# Side-chain replacements in an antibody Fv designed against FK506-binding protein 1A

Target, FK506-binding protein 1A from Neurospora crassa: TIPQLDGLQIEVQQEGQGTRETRRGDNVDVHYKGVLTSGKKFDASYDRGEPLNFTVGQGQVIKGWDEGLLGMKIGEKRKLTIAPHLAYGNRAVGGIIPANSTLIFETELVGIKGVQKGE

Starting Fv, with VH and VL each numbered sequentially: VH: EVQLVQSGAEVKKPGASVKVSCKASGYTDTLVVIHWVRQAPGQGLEWIGGISLKSGKTYYRRKFQGRVTMTADTSTSTVYMELSSLRSEDTAVYYCAREGRYGPSPNIYFEYWGQGTLVTVSS VL: DVQVTQSPSSLSASVGDRVTITCRSSQSLLDSNGILYLSWYLHKPGKAPQLLIYDASRRASGVPDRFSGSGSGTDFTLTISSLQPEDFATYYCLQDYNGEYTFGQGTKVEIK

All structures and binding outcomes described here were computed, and none was measured.

## CDR-H3 and the neighbouring loops

Round 1 introduced threonine in place of VH Ser105 and serine in place of VL Asn98. Carrying both, the Fv was predicted to bind more strongly than the starting design, which could not be placed reliably on the target. The backbone of VH Thr105, in CDR-H3, hydrogen-bonded to target Tyr88, while VL Ser98, in CDR-L3, made no lasting contact. The branched threonine may have steadied its loop, but neither replacement was tested alone. Both were carried forward.

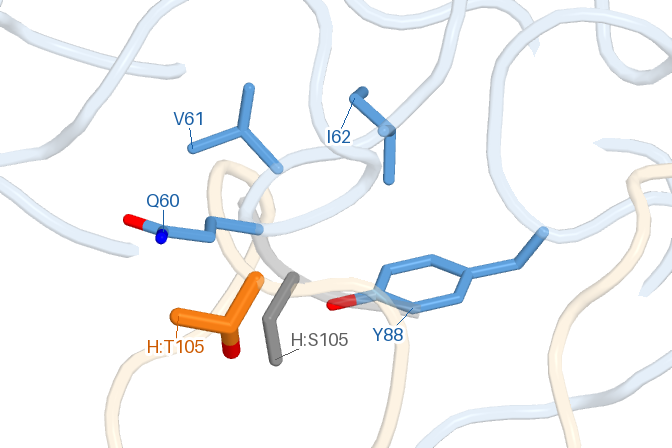
Threonine in place of VH Ser105 near target Gln60, Val61, Ile62 and Tyr88, with the old side chain gray, the new one orange and target residues blue. Here and below, any dashes link polar atoms that lie close in one sampled model; the text follows the consensus of the predictions, so the two can differ.

Round 2 examined tryptophan in place of VH Gly103 and serine in place of VL Asn33, and the prediction was reduced binding. VH Gly103 had grazed target Tyr88, and VL Asn33, in CDR-L1, had rested against target His85 while its backbone hydrogen-bonded to target Lys63. The variant had no dependable binding mode and was dropped. An indole may not have fitted where glycine sat, or the shorter serine may have given up useful packing.

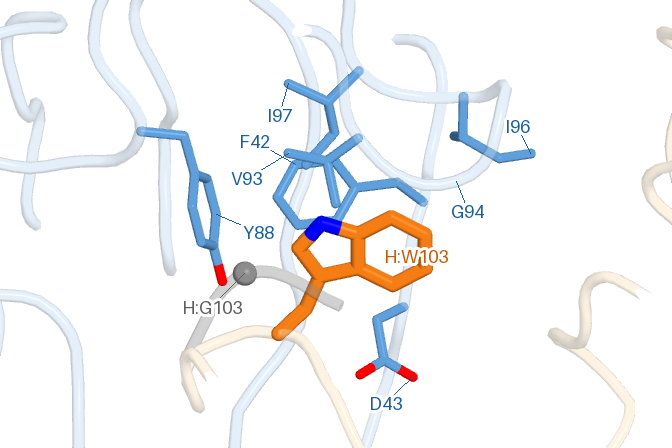
Tryptophan in place of VH Gly103, with target Phe42, Asp43, Tyr88 and Ile97.

In round 3, adding phenylalanine in place of VH Val33 and histidine in place of VL Arg58 was expected to weaken binding. The CDR-H1 valine had lain against target Gly94, and the CDR-L2 arginine had hydrogen-bonded to the backbone of target Gln58. The placement of the Fv became uncertain, possibly because phenylalanine crowded the target loop or histidine lacked arginine's reach. Neither was kept.

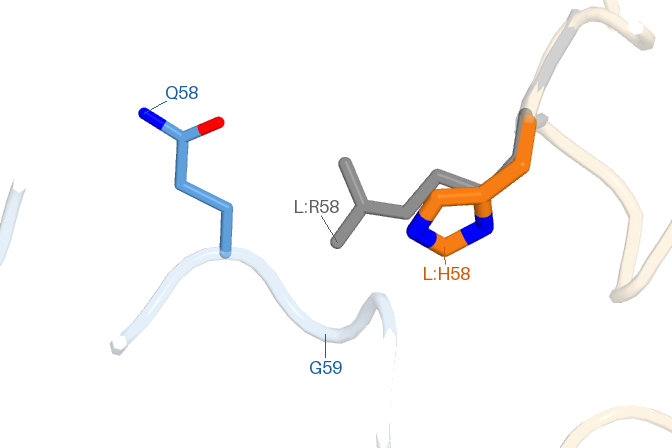
Histidine in place of VL Arg58 near target Gln58 and Gly59, with the earlier binder superposed on the new pose.

Round 4 placed histidine at VH Asp29 and tryptophan at VH Arg101, and predicted binding was essentially unaffected. Neither original residue had engaged the target consistently. The histidine now met target Arg48, while the tryptophan lay against target Phe42, Tyr88, Val93, Gly94 and Ile97 and hydrogen-bonded to that tyrosine. An indole suits such a largely nonpolar patch, so the contacts did not explain the lack of gain. The round 1 design remained the best so far.

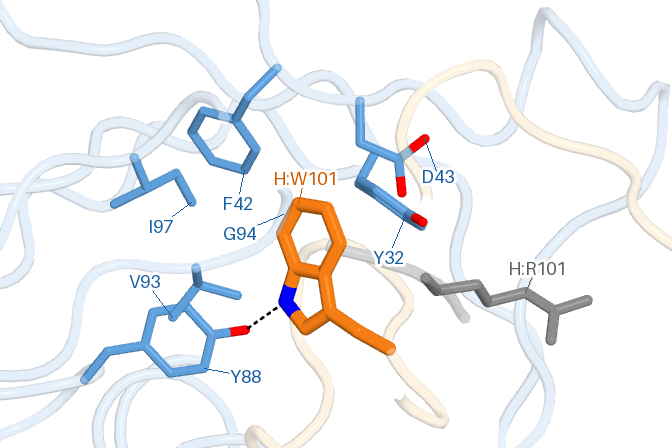
Tryptophan in place of VH Arg101, with target Phe42, Tyr88, Val93, Gly94 and Ile97.

The round 5 variant, modelled with lysine in place of VH Thr28 and tryptophan in place of VH Glu99, appeared to be a weaker binder. Both positions had lacked stable contacts. The lysine leaned on target Asp47 and formed a backbone-to-backbone hydrogen bond with it, and the tryptophan reached target Ile96. However, the Fv shifted and VL Asn33 left target His85. The rearrangement may have cost more than the new contacts returned, and the pair was discarded.

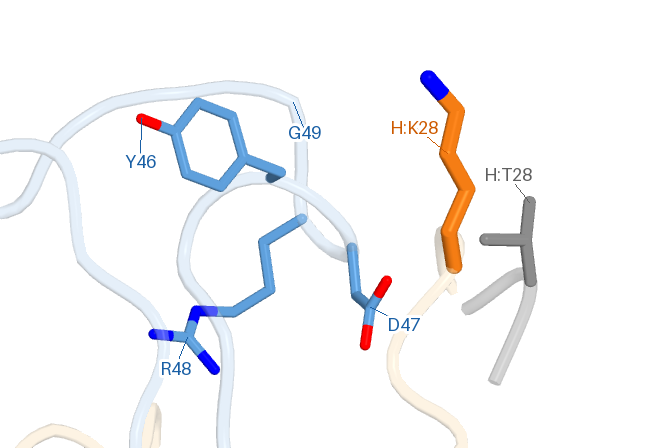
Lysine in place of VH Thr28, with target Tyr46, Asp47, Arg48 and Gly49.

In round 6, threonine in place of VH Glu99 and valine in place of VL Asn33 amounted to a large predicted downgrade. The glutamate had had no regular partner, whereas the asparagine had engaged target Lys63 and His85. No well-defined complex emerged, and the variant was rejected. Together with round 2, this suggested a need for asparagine at VL position 33, although a second replacement confounded each test.

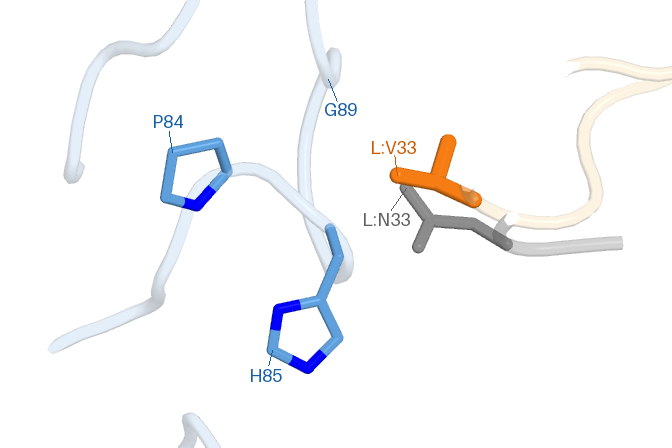
Valine in place of VL Asn33 near target Pro84, His85 and Gly89, with the earlier binder superposed on the new pose.

Carrying serine in place of VH Thr105 and alanine in place of VH Glu111, the round 7 Fv roughly matched the best design so far in predicted binding. The hydrogen bond from VH position 105 to target Tyr88 survived, as a backbone bond can, and VH position 111 stayed disengaged. The Fv moved, bringing VH Tyr102 onto target Leu52 and VH Pro104 onto target Val61 but separating VL Asn33 from target His85. These changes may have cancelled out, and neither replacement was retained.

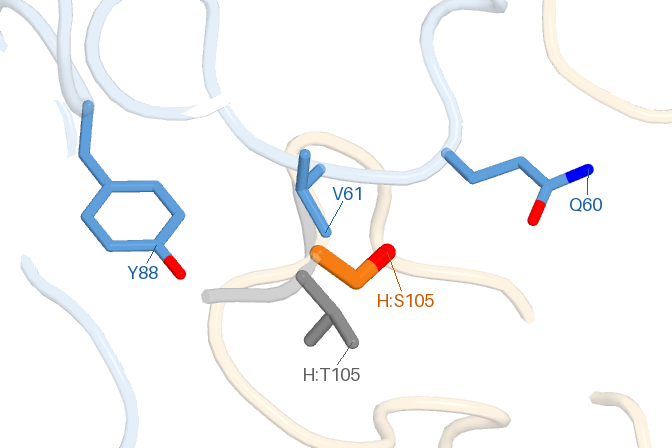
Serine in place of VH Thr105, with target Gln60, Val61 and Tyr88.

## The heavy-chain loops around target Gly95 and Arg48

Round 8 examined tyrosine in place of VH Lys57 and glutamine in place of VH Tyr59, both in CDR-H2, and the prediction was little change. The lysine had only brushed target Gly95, whereas the new ring covered target Gly94 and Gly95, whose lack of side chains leaves the backbone accessible. The glutamine, however, lost the hydrogen bond that VH Tyr59 had made to the backbone of target Gly95. This apparently even trade was not adopted.

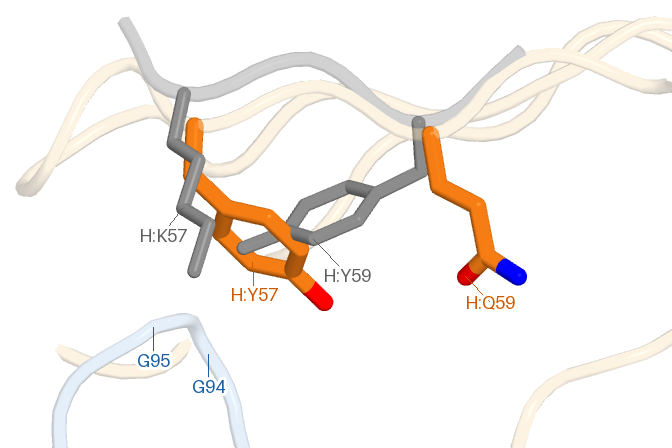
Tyrosine in place of VH Lys57 and glutamine in place of VH Tyr59 near target Gly94 and Gly95, with the earlier binder superposed on the new pose.

In round 9, adding isoleucine in place of VH Thr28 and asparagine in place of VH Arg101 was expected to tighten binding. Neither old residue had held a contact; the isoleucine merely skimmed target Arg48, and the asparagine found no steady partner. The gains lay elsewhere, as VH Tyr102 settled on target Leu52 and VL Asp31 met target Asn90 and hydrogen-bonded to its backbone. The benefit was therefore probably indirect, perhaps through loop shape. This became the best design so far.

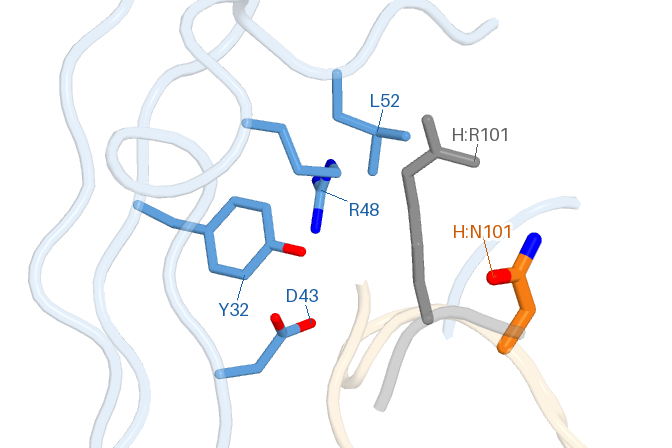
Asparagine in place of VH Arg101, with target Tyr32, Asp43, Arg48 and Leu52.

With serine in place of VH Thr105 and glutamine in place of VH Glu111 in round 10, predicted binding suffered. Serine again preserved the backbone bond to target Tyr88, and VH position 111 again had no partner. VH Tyr102 lost target Leu52, although contacts appeared with target Arg48, Gly59 and Arg91. Since serine had been tolerated in round 7, the decline could not be assigned to it alone. The round 9 design stood.

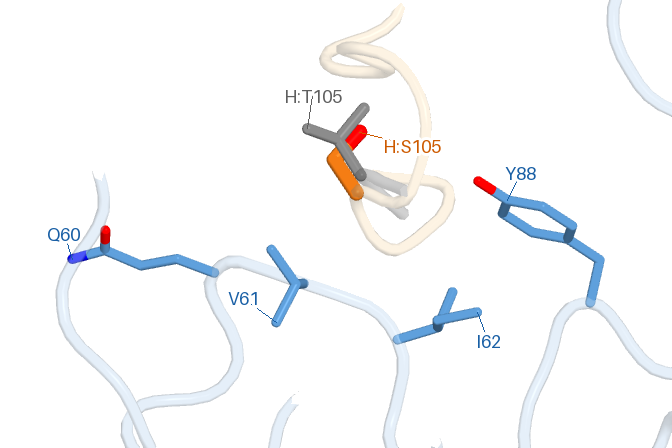
Serine in place of VH Thr105, with target Gln60, Val61, Ile62 and Tyr88.

## The loops around target Asn90 and Arg91

The round 11 variant, modelled with threonine in place of VL Ser32 and leucine in place of VL Tyr97, seemed a weaker binder. Unlike the serine, the threonine engaged target His85, through packing and a hydrogen bond to its backbone. The leucine exchanged the tyrosine's faint contact with target Asn90 for one with target Arg91. Meanwhile VL Asp31 lost its hold on target Asn90, and VL Asn33 left target Pro84. These losses may have outweighed the gains, and the pair was set aside.

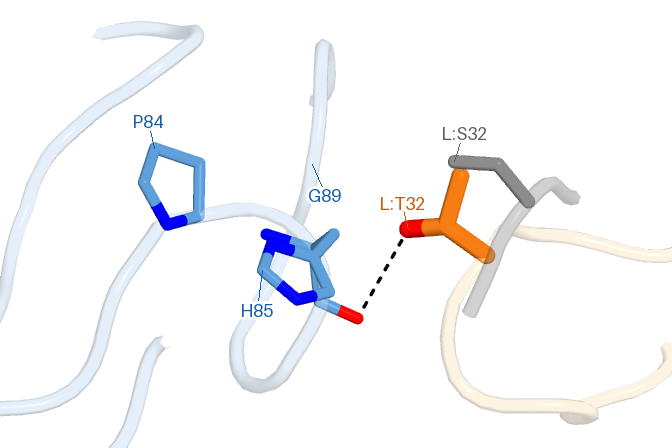
Threonine in place of VL Ser32 near target Pro84, His85 and Gly89, with the earlier binder superposed on the new pose.

Round 12 combined isoleucine in place of VH Pro106, leucine in place of VH Ile108, glycine in place of VL Asp96 and threonine in place of VL Gly99. Together they amounted to a large predicted upgrade. The proline had rested on target Gln60 and Val61. VH Ile106 instead packed against target Val61 and Ile62 and formed a backbone-to-backbone hydrogen bond with target Gln60. Isoleucine suits those aliphatic neighbours and has the amide hydrogen that proline lacks, which may have allowed the bond.

VH Leu108 lay along target Arg91, where its predecessor had made no lasting contact. VL Gly96 traded the aspartate's salt bridge for a backbone hydrogen bond to the same arginine, and VL Thr99, at a previously disengaged position, lightly touched target Arg91 and Ala92. CDR-H2 also gained contacts with target Gly95, while VL Asn33 lost some of its own. No single replacement could be credited, and all four were carried forward.

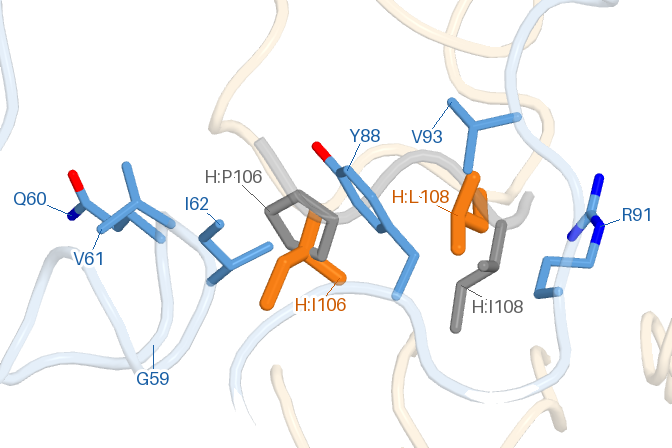
Isoleucine in place of VH Pro106 and leucine in place of VH Ile108, with target Gln60, Val61, Ile62 and Arg91.

Round 13 introduced threonine in place of both VH Ser55 and VL Ser32, glycine in place of VL Asp31 and leucine in place of VL Tyr97. Carrying these, the Fv was predicted to bind about as well as the best design so far. VH Thr55 stayed against target Ile96 but lost the serine's hydrogen bond to the backbone of target Gly95, and VL position 97 remained marginal. VL Gly31 largely released target Asn90, but VL Thr32 took over the packing and hydrogen bonding there, which may have compensated. The set was not kept.

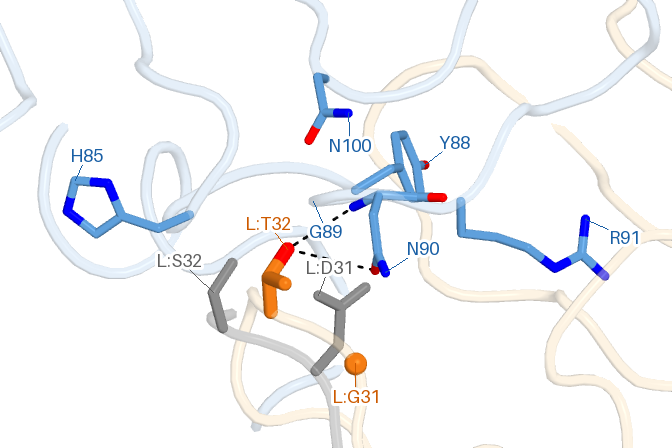
Threonine in place of VL Ser32 and glycine in place of VL Asp31, with target His85, Gly89, Asn90 and Arg91.

Round 14 examined only threonine in place of VH Ser55 and of VL Ser32, and the prediction was no appreciable change. VH Thr55 again kept target Ile96 and gave up the bond to target Gly95. VL Thr32, like the serine, only grazed target His85 and Gly89. The added methyl groups seemed to offer no net benefit, and both serines stayed.

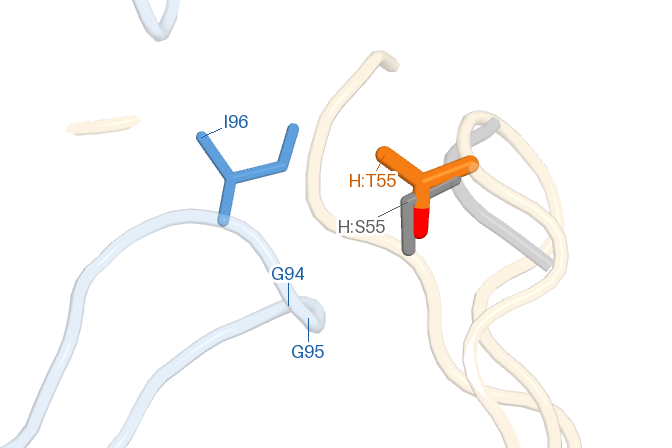
Threonine in place of VH Ser55, with target Gly94, Gly95 and Ile96.

## The whole interface

The best design overall came from round 12, included the replacements of rounds 1 and 9, and was predicted to bind far better than the start, with a confidently modelled interface.

Its sequence: VH: EVQLVQSGAEVKKPGASVKVSCKASGYIDTLVVIHWVRQAPGQGLEWIGGISLKSGKTYYRRKFQGRVTMTADTSTSTVYMELSSLRSEDTAVYYCAREGNYGPTINLYFEYWGQGTLVTVSS VL: DVQVTQSPSSLSASVGDRVTITCRSSQSLLDSNGILYLSWYLHKPGKAPQLLIYDASRRASGVPDRFSGSGSGTDFTLTISSLQPEDFATYYCLQGYSTEYTFGQGTKVEIK

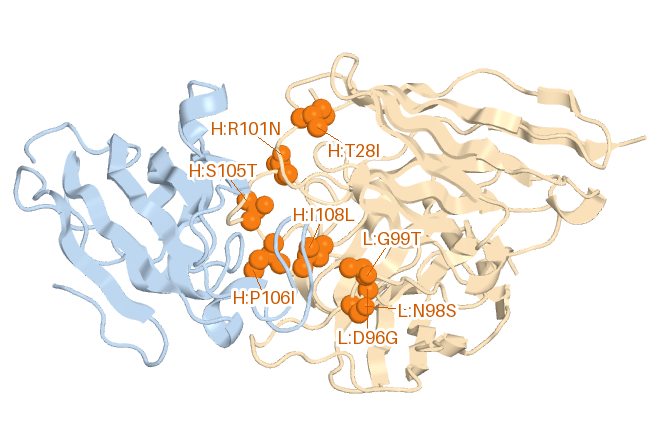
The whole final complex, with the target pale blue, the binder pale orange and side chains that differ from the start as orange spheres.

The predictions favored a CDR-H3 that offered the target's hydrophobic pocket both backbone hydrogen bonds and compact side chains. VH Gly103 bonded through its backbone to target Tyr32, Asp43 and Tyr88, and VH Pro104 nestled among target Tyr32, Leu52, Val61, Trp65 and Phe105. Aromatic VH Tyr102 and branched VH Thr105 covered target Leu52, while aliphatic VH Ile106 met target Val61 and Ile62.

Around the pocket, the favored design enclosed target Arg91 with acidic VH Glu99, nonpolar VH Leu108, the backbone of VL Gly96, and VL Tyr37 and VL Tyr101. The target loop from Gly94 to Ile97 took aliphatic packing from VH Leu31 and VH Val33, and hydrogen bonds from the hydroxyls of VH Ser52, VH Ser55 and VH Tyr59. Polar VL Asn33 and VL Asp31 held target His85 and Asn90, respectively.

Although drawn from combined replacements, the predictions argued against bulky aromatics at VH positions 33, 99 and 103 and against replacing VL Asn33 or VL Arg58. They also gave no reason to add side-chain contacts for their own sake, since these often left predicted binding unchanged or weaker.